Designing an antibody Fv against a heavy-metal-associated domain protein

The target is a heavy-metal-associated domain-containing protein from Arenibacter, or possibly one domain of it. The site spans helices, strands and adjoining loops, and mixes charged and hydrophobic side chains.

Target: MWAVAKIQHLKTDADRLKIIRNLNRILDIRVVDVDVLEGKLFFRYKNSFAFEQAKRELYRIGYPMITYTRSGEPNESTDQSYWT

Starting Fv: VH: EVQLQQPGPVLVKPGPSVKISCKASGFTFTLYAIHWVKQSHGKSLEWIGLVYPGSGSTYYNQQFKGKATLTVDTSSSTAYMDLNSLTSEDSAVYYCTRNILGNPDKYVWGTGTTVTVSS VL: QIVLTQSPALMAASPGEKVTITCSVSSSDDLYVIHWYQQKSETSPKPWIYGDDILASGVPVRFSGSGSGTSYSLTISSMEAEDAATYYCQQADIYSNTFGGGTKLEIK

Modelled complex:
Amino acid sequence: MWAVAKIQHLKTDADRLKIIRNLNRILDIRVVDVDVLEGKLFFRYKNSFAFEQAKRELYRIGYPMITYTRSGEPNESTDQSYWT
Amino acid sequence: EVQLQQPGPVLVKPGPSVKISCKASGFTFTLYAIHWVKQSHGKSLEWIGLVYPGSGSTYYNQQFKGKATLTVDTSSSTAYMDLNSLTSEDSAVYYCTRNILGNPDKYVWGTGTTVTVSS
Amino acid sequence: QIVLTQSPALMAASPGEKVTITCSVSSSDDLYVIHWYQQKSETSPKPWIYGDDILASGVPVRFSGSGSGTSYSLTISSMEAEDAATYYCQQADIYSNTFGGGTKLEIK
Repeated sequence: MWAVAKIQHLKTDADRLKIIRNLNRILDIRVVDVDVLEGKLFFRYKNSFAFEQAKRELYRIGYPMITYTRSGEPNESTDQSYWT
Repeated sequence: EVQLQQPGPVLVKPGPSVKISCKASGFTFTLYAIHWVKQSHGKSLEWIGLVYPGSGSTYYNQQFKGKATLTVDTSSSTAYMDLNSLTSEDSAVYYCTRNILGNPDKYVWGTGTTVTVSS
Repeated sequence: QIVLTQSPALMAASPGEKVTITCSVSSSDDLYVIHWYQQKSETSPKPWIYGDDILASGVPVRFSGSGSGTSYSLTISSMEAEDAATYYCQQADIYSNTFGGGTKLEIK
């Protein structure tokens, strides 16, 4: 499964590297790419538990997920868990 | 138009080094990793390494550590690869790329530089 | 270090034939992302399929990607002469890159 997420505060290469470093600690997450210009994160996840772990970690490190699209879902979703 | 311009073919003798440039235009240079790839004639692609121009951080394929040195000059939006101790095995086409793994519409390949090492 | 093994190394197909090219990954981690490139003689490789199954802009719909775990494939539903090229699979992350050995596809 994969997701594309809009990430708040993703503006620089340093933000990219911090996101990658912290998400790579999650067992069932693989960062595919971080598009700094559009503020987007592309990642694969094994299950819904891993997806929620990624949301929590992004929030914890100061890069909250705003919206996302997941494989098999036709519509973009808004993350309400930690404010938008 | 996003471009990565490389020099044309170079002919060099074994032993010294060569420095290949990769001049970026049409995008913010510091926001994207620049990768370098080797393709020997009739052979597959080999990844050499990458540089993040914003921080200057580099990562190398183990097979190219000590052979290749990757640098950037952010004021000229130019990445460089220095190949040292040239042998005939270094004869290849060398590409620089701007790599966005999740979006191929944003992949950019350089024009390629053919390096020929001959005595 | 991840190793990508492409099969076959060389093949030929007649117009209209179904073509399948495979890429095997040396690790059993099913979180890998496989990209495919098309390269024609004397040109740089072009992105062709990314994220295992997503066609790059301008790629004909007769191409498809599939796979999971350690086995991935590029399929052409009906071979055309313009599809003759060398195809490479690639696995990459933010610190490393690996290419397969390539599959040269010729038209009969």

Every structure and outcome here is a computational prediction, and nothing has been measured. Numbering runs sequentially along each chain. Binder residues are marked VH or VL, and each design is compared with its parent, the best design so far.

1. The starting Fv has no reliably modelled pose, so VH Leu101, in CDR-H3, has no known partners. Could Leu101Met cost the binder some of its grip? No, the predicted grip stays about as before. The pose is still uncertain, so this exchange of similar hydrophobic side chains reveals little, and it is dropped.

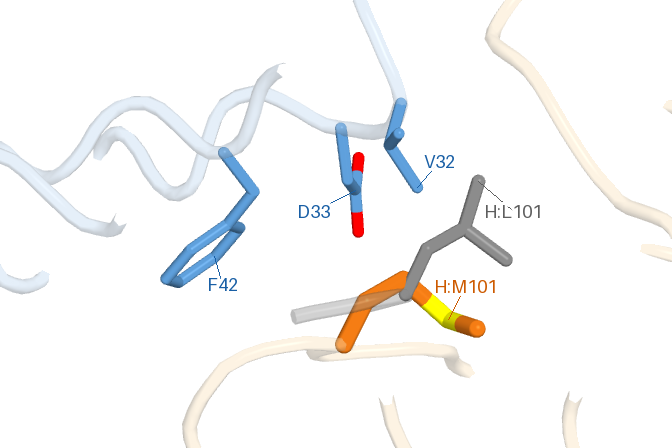
VH Leu101Met near target Val32, Asp33 and Phe42, with the old binder laid onto the new pose, the old side chain gray, the new one orange and target residues blue. Here and below, any dashes link polar atoms that lie close in one sampled model; the text follows the consensus of the predictions, so the two can differ.

2. VH Ala33Gly in CDR-H1 joins Ile100Ala and Gly102Leu in CDR-H3, again at positions without known contacts. Is this a better, worse or equivalent binder? It is predicted to be equivalent. Trimming two side chains and enlarging a third leaves the docking unresolved, and the parent stays.

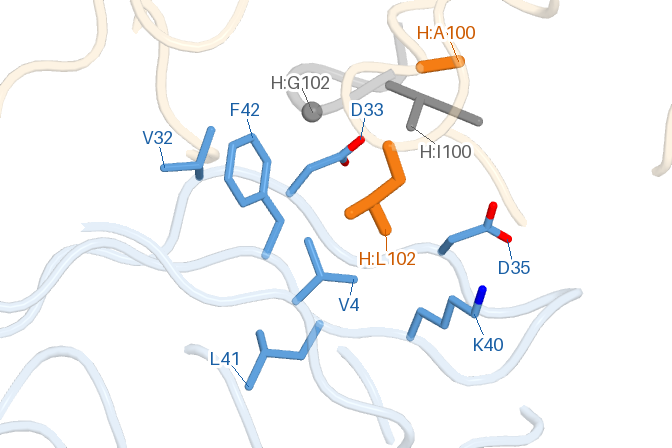
VH Gly102Leu and Ile100Ala, with target residues including Val32, Asp33, Asp35 and Phe42.

3. VH Gly102Ala is paired with VL Asp53Ser in CDR-L2; neither old residue can yet be placed against the target. Is the variant a poorer binder than the parent? No, it is predicted to be better, and both changes are kept. A credible pose appears, with VH Ala102 resting on target Asp33 and hydrogen-bonding to it through the backbone, while VL Ser53 grazes target Trp2. Alanine may steady the loop, or shedding a negative charge may help; the two effects cannot be separated.

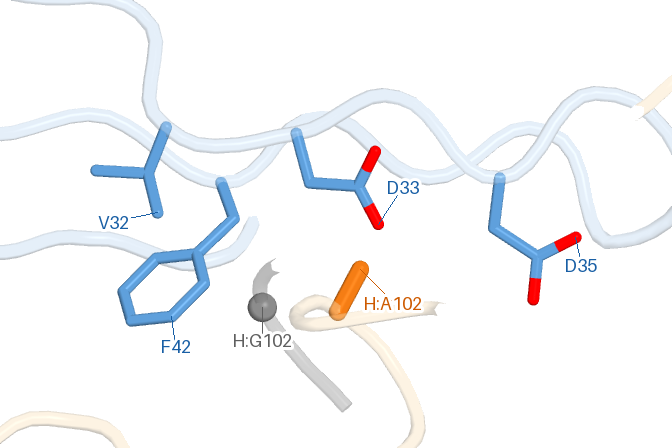
VH Gly102Ala, with target Val32, Asp33, Asp35 and Phe42.

4. VH Tyr32 hydrogen-bonds to target Asp35 and packs against Leu37. VH Leu101 lies on target Val32, Asp33 and Phe42, with a backbone bond to Asp33, and VL Asp30 skims target Arg44 and Lys46. If all three become isoleucine, is binding predicted to drop? No, it stays about level, and the parent stands. The isoleucines keep these contacts except the bond to Asp35, while VH Lys106 loses its salt bridges to target Asp35 and Glu38. Those polar links seem dispensable, perhaps because water competes for them.

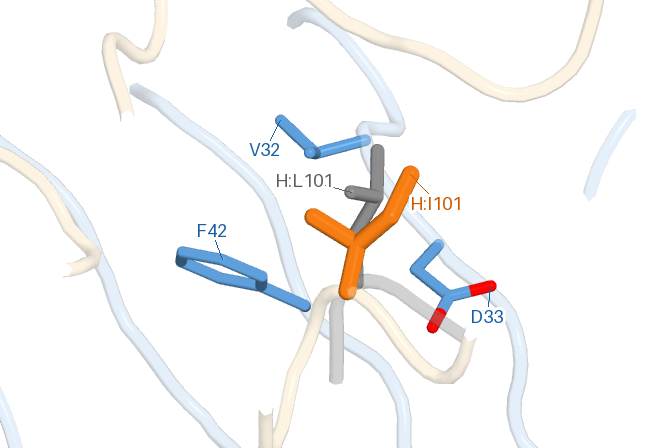
VH Leu101Ile, with target Val32, Asp33 and Phe42.

5. VL Ser53 only brushes target Trp2. How does predicted affinity respond to Ser53Asn? It holds steady, so serine stays. Asparagine makes the same glancing contact, suggesting that either small polar residue suits this peripheral spot. The salt bridge from VH Lys106 to target Asp35 again disappears without evident cost.

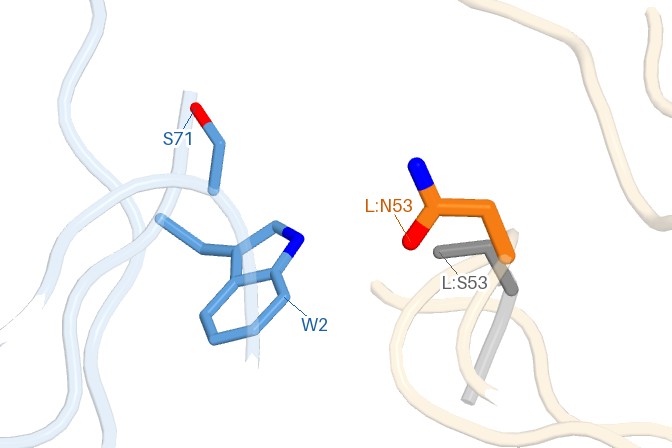
VL Ser53Asn, with target Trp2 and Ser71.

6. VH Tyr52, in CDR-H2, leans on target Arg16, and VL Tyr95, in CDR-L3, packs against and hydrogen-bonds to target Asn24. What would you expect from VH Tyr52Leu with VL Tyr95Lys? Expect roughly unchanged binding; neither is kept. VH Leu52 settles on target Leu17, and VL Lys95 scarcely reaches Asn24. VL Ile94 gains a backbone bond to target Val31, while VH Lys106 loses its bridge to target Asp35, so gains and losses may cancel.

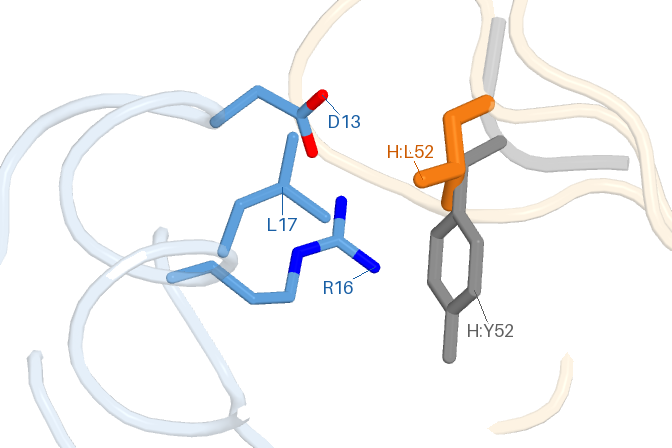
VH Tyr52Leu, with target Asp13, Arg16 and Leu17.

7. VL Gly51, in CDR-L2, makes a backbone hydrogen bond to target Trp2. Could Gly51Met loosen the grip? No, the modelled grip is much the same, and glycine remains. Methionine trades that bond for packing on target Trp2, Val4 and Phe42. VH Ala102 also reaches target Phe42 and VL Tyr32 reaches target Arg30, but VH Tyr32 loses its bond to target Asp35. The added hydrophobic contact may merely offset the lost bonds.

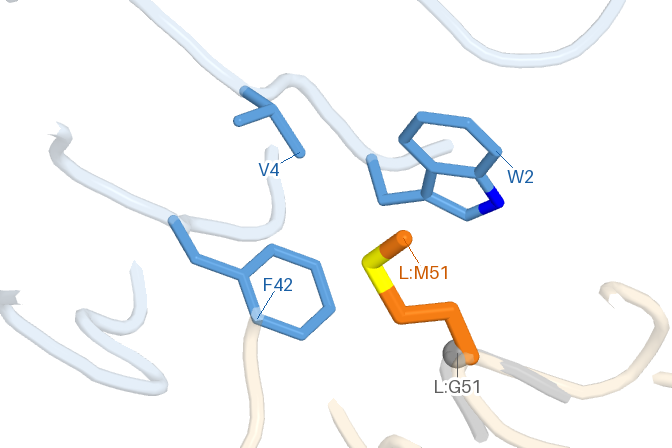
VL Gly51Met, with target Trp2, Val4 and Phe42.

8. VL Ile94, in CDR-L3, packs against target Ile20 and Val31 and pairs backbone to backbone with target Val32. Does Ile94Val make a better, worse or equivalent binder? A better one is predicted, and it becomes the parent. Valine preserves those contacts and adds target Asp33, while VH Ala102 gains target Phe42. One carbon shorter but still branched and hydrophobic, valine probably lets the loop sit more snugly against the strand.

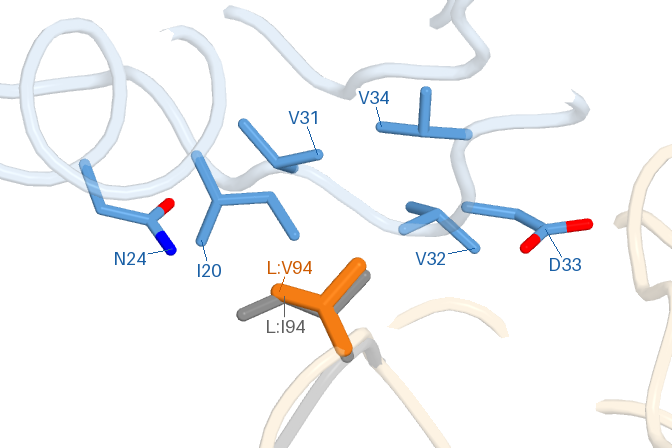
VL Ile94Val, with target residues including Ile20, Val31, Val32 and Asp33.

9. VH Gly54, in CDR-H2, sits lightly against target Asp13. VL Asp29, in CDR-L1, forms a salt bridge with target Arg30 and a backbone bond to Lys46. Do VH Gly54Asp and VL Asp29Glu give a poorer binder? Yes, a poorer one is predicted, and both are discarded. VH Asp54 presses its negative charge close to target Asp13, while VL Glu29 keeps the bridge but loses the backbone bond. Repulsion is a plausible cause, though neither change is tested alone.

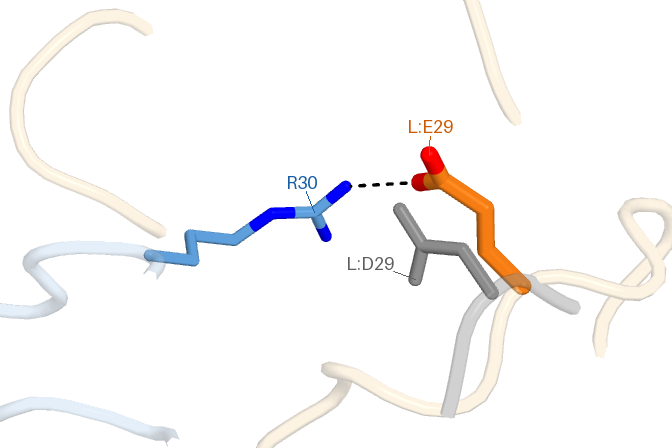
VL Asp29Glu, with target Arg30.

10. VH Tyr52 rests on target Arg16, VL Asp93 packs against and salt-bridges target Arg30, and VL Tyr95 now lies on target Ile20. With VH Tyr52His, VL Asp93Asn and VL Tyr95Pro, is binding predicted to drop? Yes, steeply, so the parent stays. No dependable pose survives. Asparagine removes the charge facing Arg30, and proline could distort CDR-L3, but the blame cannot be apportioned among the three.

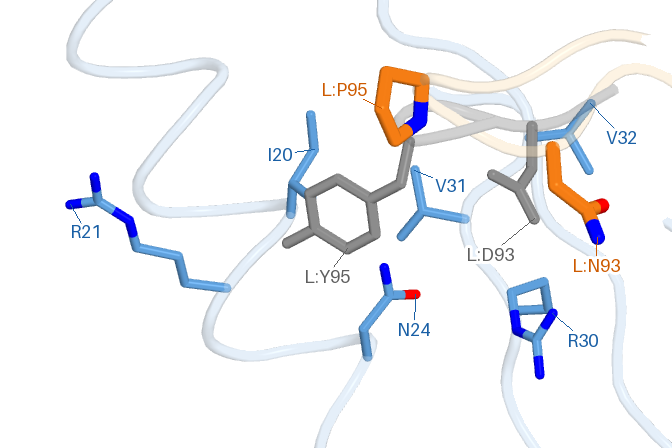
VL Asp93Asn and Tyr95Pro, with target residues including Ile20, Asn24 and Arg30.

11. VH Ser55 brushes target Asp13 and Leu17, VL Asp93 pairs with target Arg30, and VL Val94 contacts target Ile20 and the strand from Val31 to Asp33. What happens to predicted affinity with VH Ser55Gly, VL Asp93Tyr and VL Val94Glu? It falls sharply, and all are dropped. The pose becomes unreliable. Besides the loss of the charge facing Arg30, glutamate probably fits badly among hydrophobic residues and beside acidic Asp33.

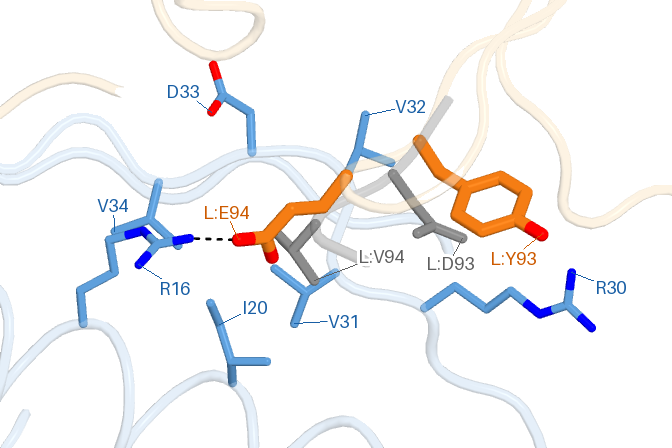
VL Val94Glu and Asp93Tyr, with target residues including Ile20, Arg30, Val31 and Asp33.

12. What would you expect from VL Asp93Tyr alone, replacing the acid that pairs with target Arg30? Expect weaker binding; aspartate stays. Tyrosine still packs on the arginine but cannot form the salt bridge. VH Tyr32 loses its bond to target Asp35 and VL Val94 its packing on target Asp33, and new backbone bonds from VH Leu31 to target Arg16 and VL Val94 to target Val31 do not compensate. This single change suggests that the charge itself matters.

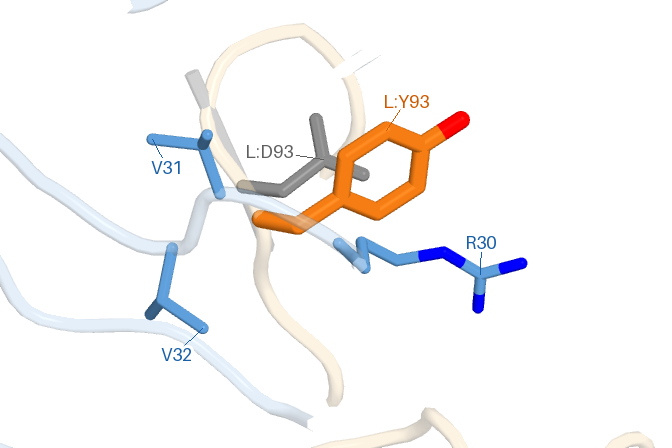
VL Asp93Tyr, with target Arg30, Val31 and Val32.

13. VL Asp93Tyr is now combined with VH Tyr52Asp and Gly54Thr, whose old residues touch target Arg16 and, faintly, Asp13. Could this cost the binder its grip? Yes, the predicted grip loosens greatly, no trustworthy pose remains, and the parent is retained. Since Asp93Tyr alone does less harm, the CDR-H2 changes probably add damage, perhaps by removing packing on the helix or crowding it.

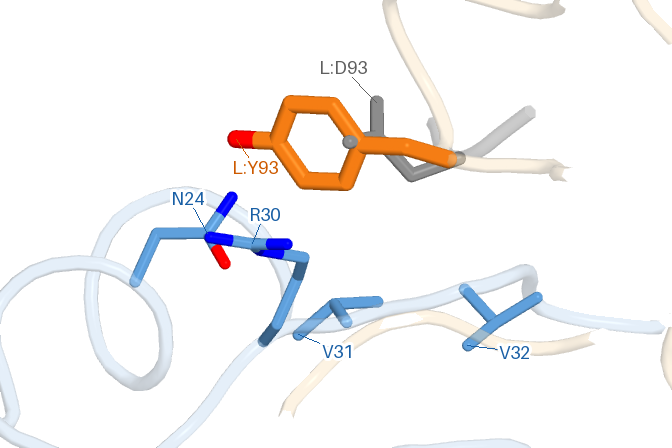
VL Asp93Tyr, with target Asn24, Arg30, Val31 and Val32.

14. VH Tyr107, in CDR-H3, makes no consistent target contact, while VL Tyr95 packs on target Ile20. Do VH Tyr107Ala and VL Tyr95Ile give a better, worse or equivalent binder? The prediction is a better binder, and both carry forward. VH Ala107 stays clear of the target, and VL Ile95 only grazes target Ile20 and Asn24. Elsewhere, VH Leu31 and Gly54 gain backbone bonds to target Arg16 and Asp13 respectively, and VH Tyr52 reaches target Leu17. VH Tyr32 loses its bond to target Asp35, and VH Leu101 leaves target Val32. Removing bulk may let VH settle against the helix.

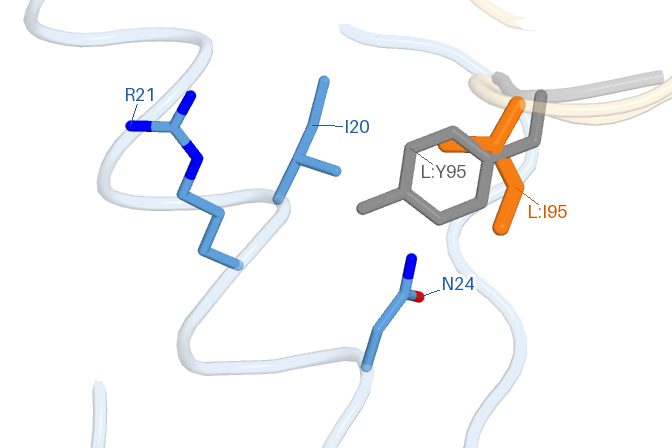
VL Tyr95Ile, with target Ile20, Arg21 and Asn24.

15. VH Leu31, in CDR-H1, has a backbone bond to target Arg16 and packs on Val36. VH Leu101 touches and backbone-bonds target Asp33, and VL Ala92 skims target Val32. Do VH Leu31Asn, VH Leu101Phe and VL Ala92Gly make a poorer binder? No, a better one is predicted, and all are kept. VH Asn31 retains both contacts, VH Phe101 keeps only the backbone bond, and VL Gly92 grazes target Arg30 and Val32. VH Thr30 gains a backbone bond to target Arg16, and VL Asp29 packs on target Lys46. However, VL Asp29 and Asp52 lose salt bridges to target Arg30 and Arg44 respectively, and VL Tyr32 loses its backbone bond to Arg44. These contacts do not readily explain the gain.

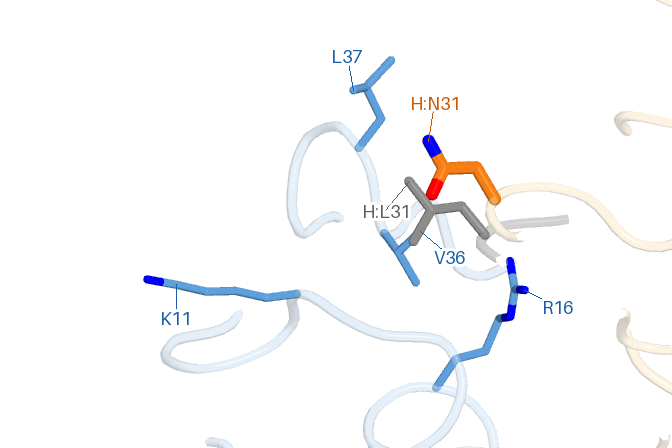
VH Leu31Asn, with target Lys11, Arg16, Val36 and Leu37.

Design 15 is the best overall, with a confidently modelled interface and far better predicted binding than the start. It carries VH Leu31Asn, Leu101Phe, Gly102Ala and Tyr107Ala, and VL Asp53Ser, Ala92Gly, Ile94Val and Tyr95Ile.

Final Fv: VH: EVQLQQPGPVLVKPGPSVKISCKASGFTFTNYAIHWVKQSHGKSLEWIGLVYPGSGSTYYNQQFKGKATLTVDTSSSTAYMDLNSLTSEDSAVYYCTRNIFANPDKAVWGTGTTVTVSS VL: QIVLTQSPALMAASPGEKVTITCSVSSSDDLYVIHWYQQKSETSPKPWIYGDSILASGVPVRFSGSGSGTSYSLTISSMEAEDAATYYCQQGDVISNTFGGGTKLEIK

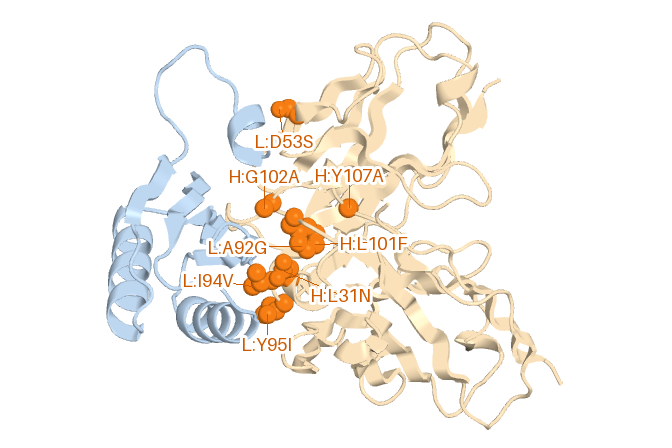
The final complex, with the target pale blue, the binder pale orange and side chains that differ from the start as orange spheres.

The predictions most clearly favor an acid at VL 93 facing target Arg30, and a compact hydrophobic residue at VL 94 against target Ile20 and Val31, its backbone paired with the strand. These are the positions where single changes shift the outcome.

With less certainty, they favor alanine at VH 102 and a hydrophobic residue at VH 101, both bonding to target Asp33 through the backbone. On the helix, VH 30 and 31 offer backbone bonds to target Arg16, tyrosine at VH 52 covers Arg16, Leu17 and Ile20, and small, uncharged VH 54 and 55 bond to Asp13. VL Leu31 packs around target Arg30, Arg44 and Lys46, while VL Val33, His35 and Tyr50 meet target Trp83, though none of these four is varied.

The predictions argue against removing the charge at VL 93 and, from combined changes only, against acids at VH 52, VH 54 or VL 94 and proline at VL 95. Polar links to target Asp35 and Glu38 appear expendable, and extra packing near target Trp2 brings no predicted gain.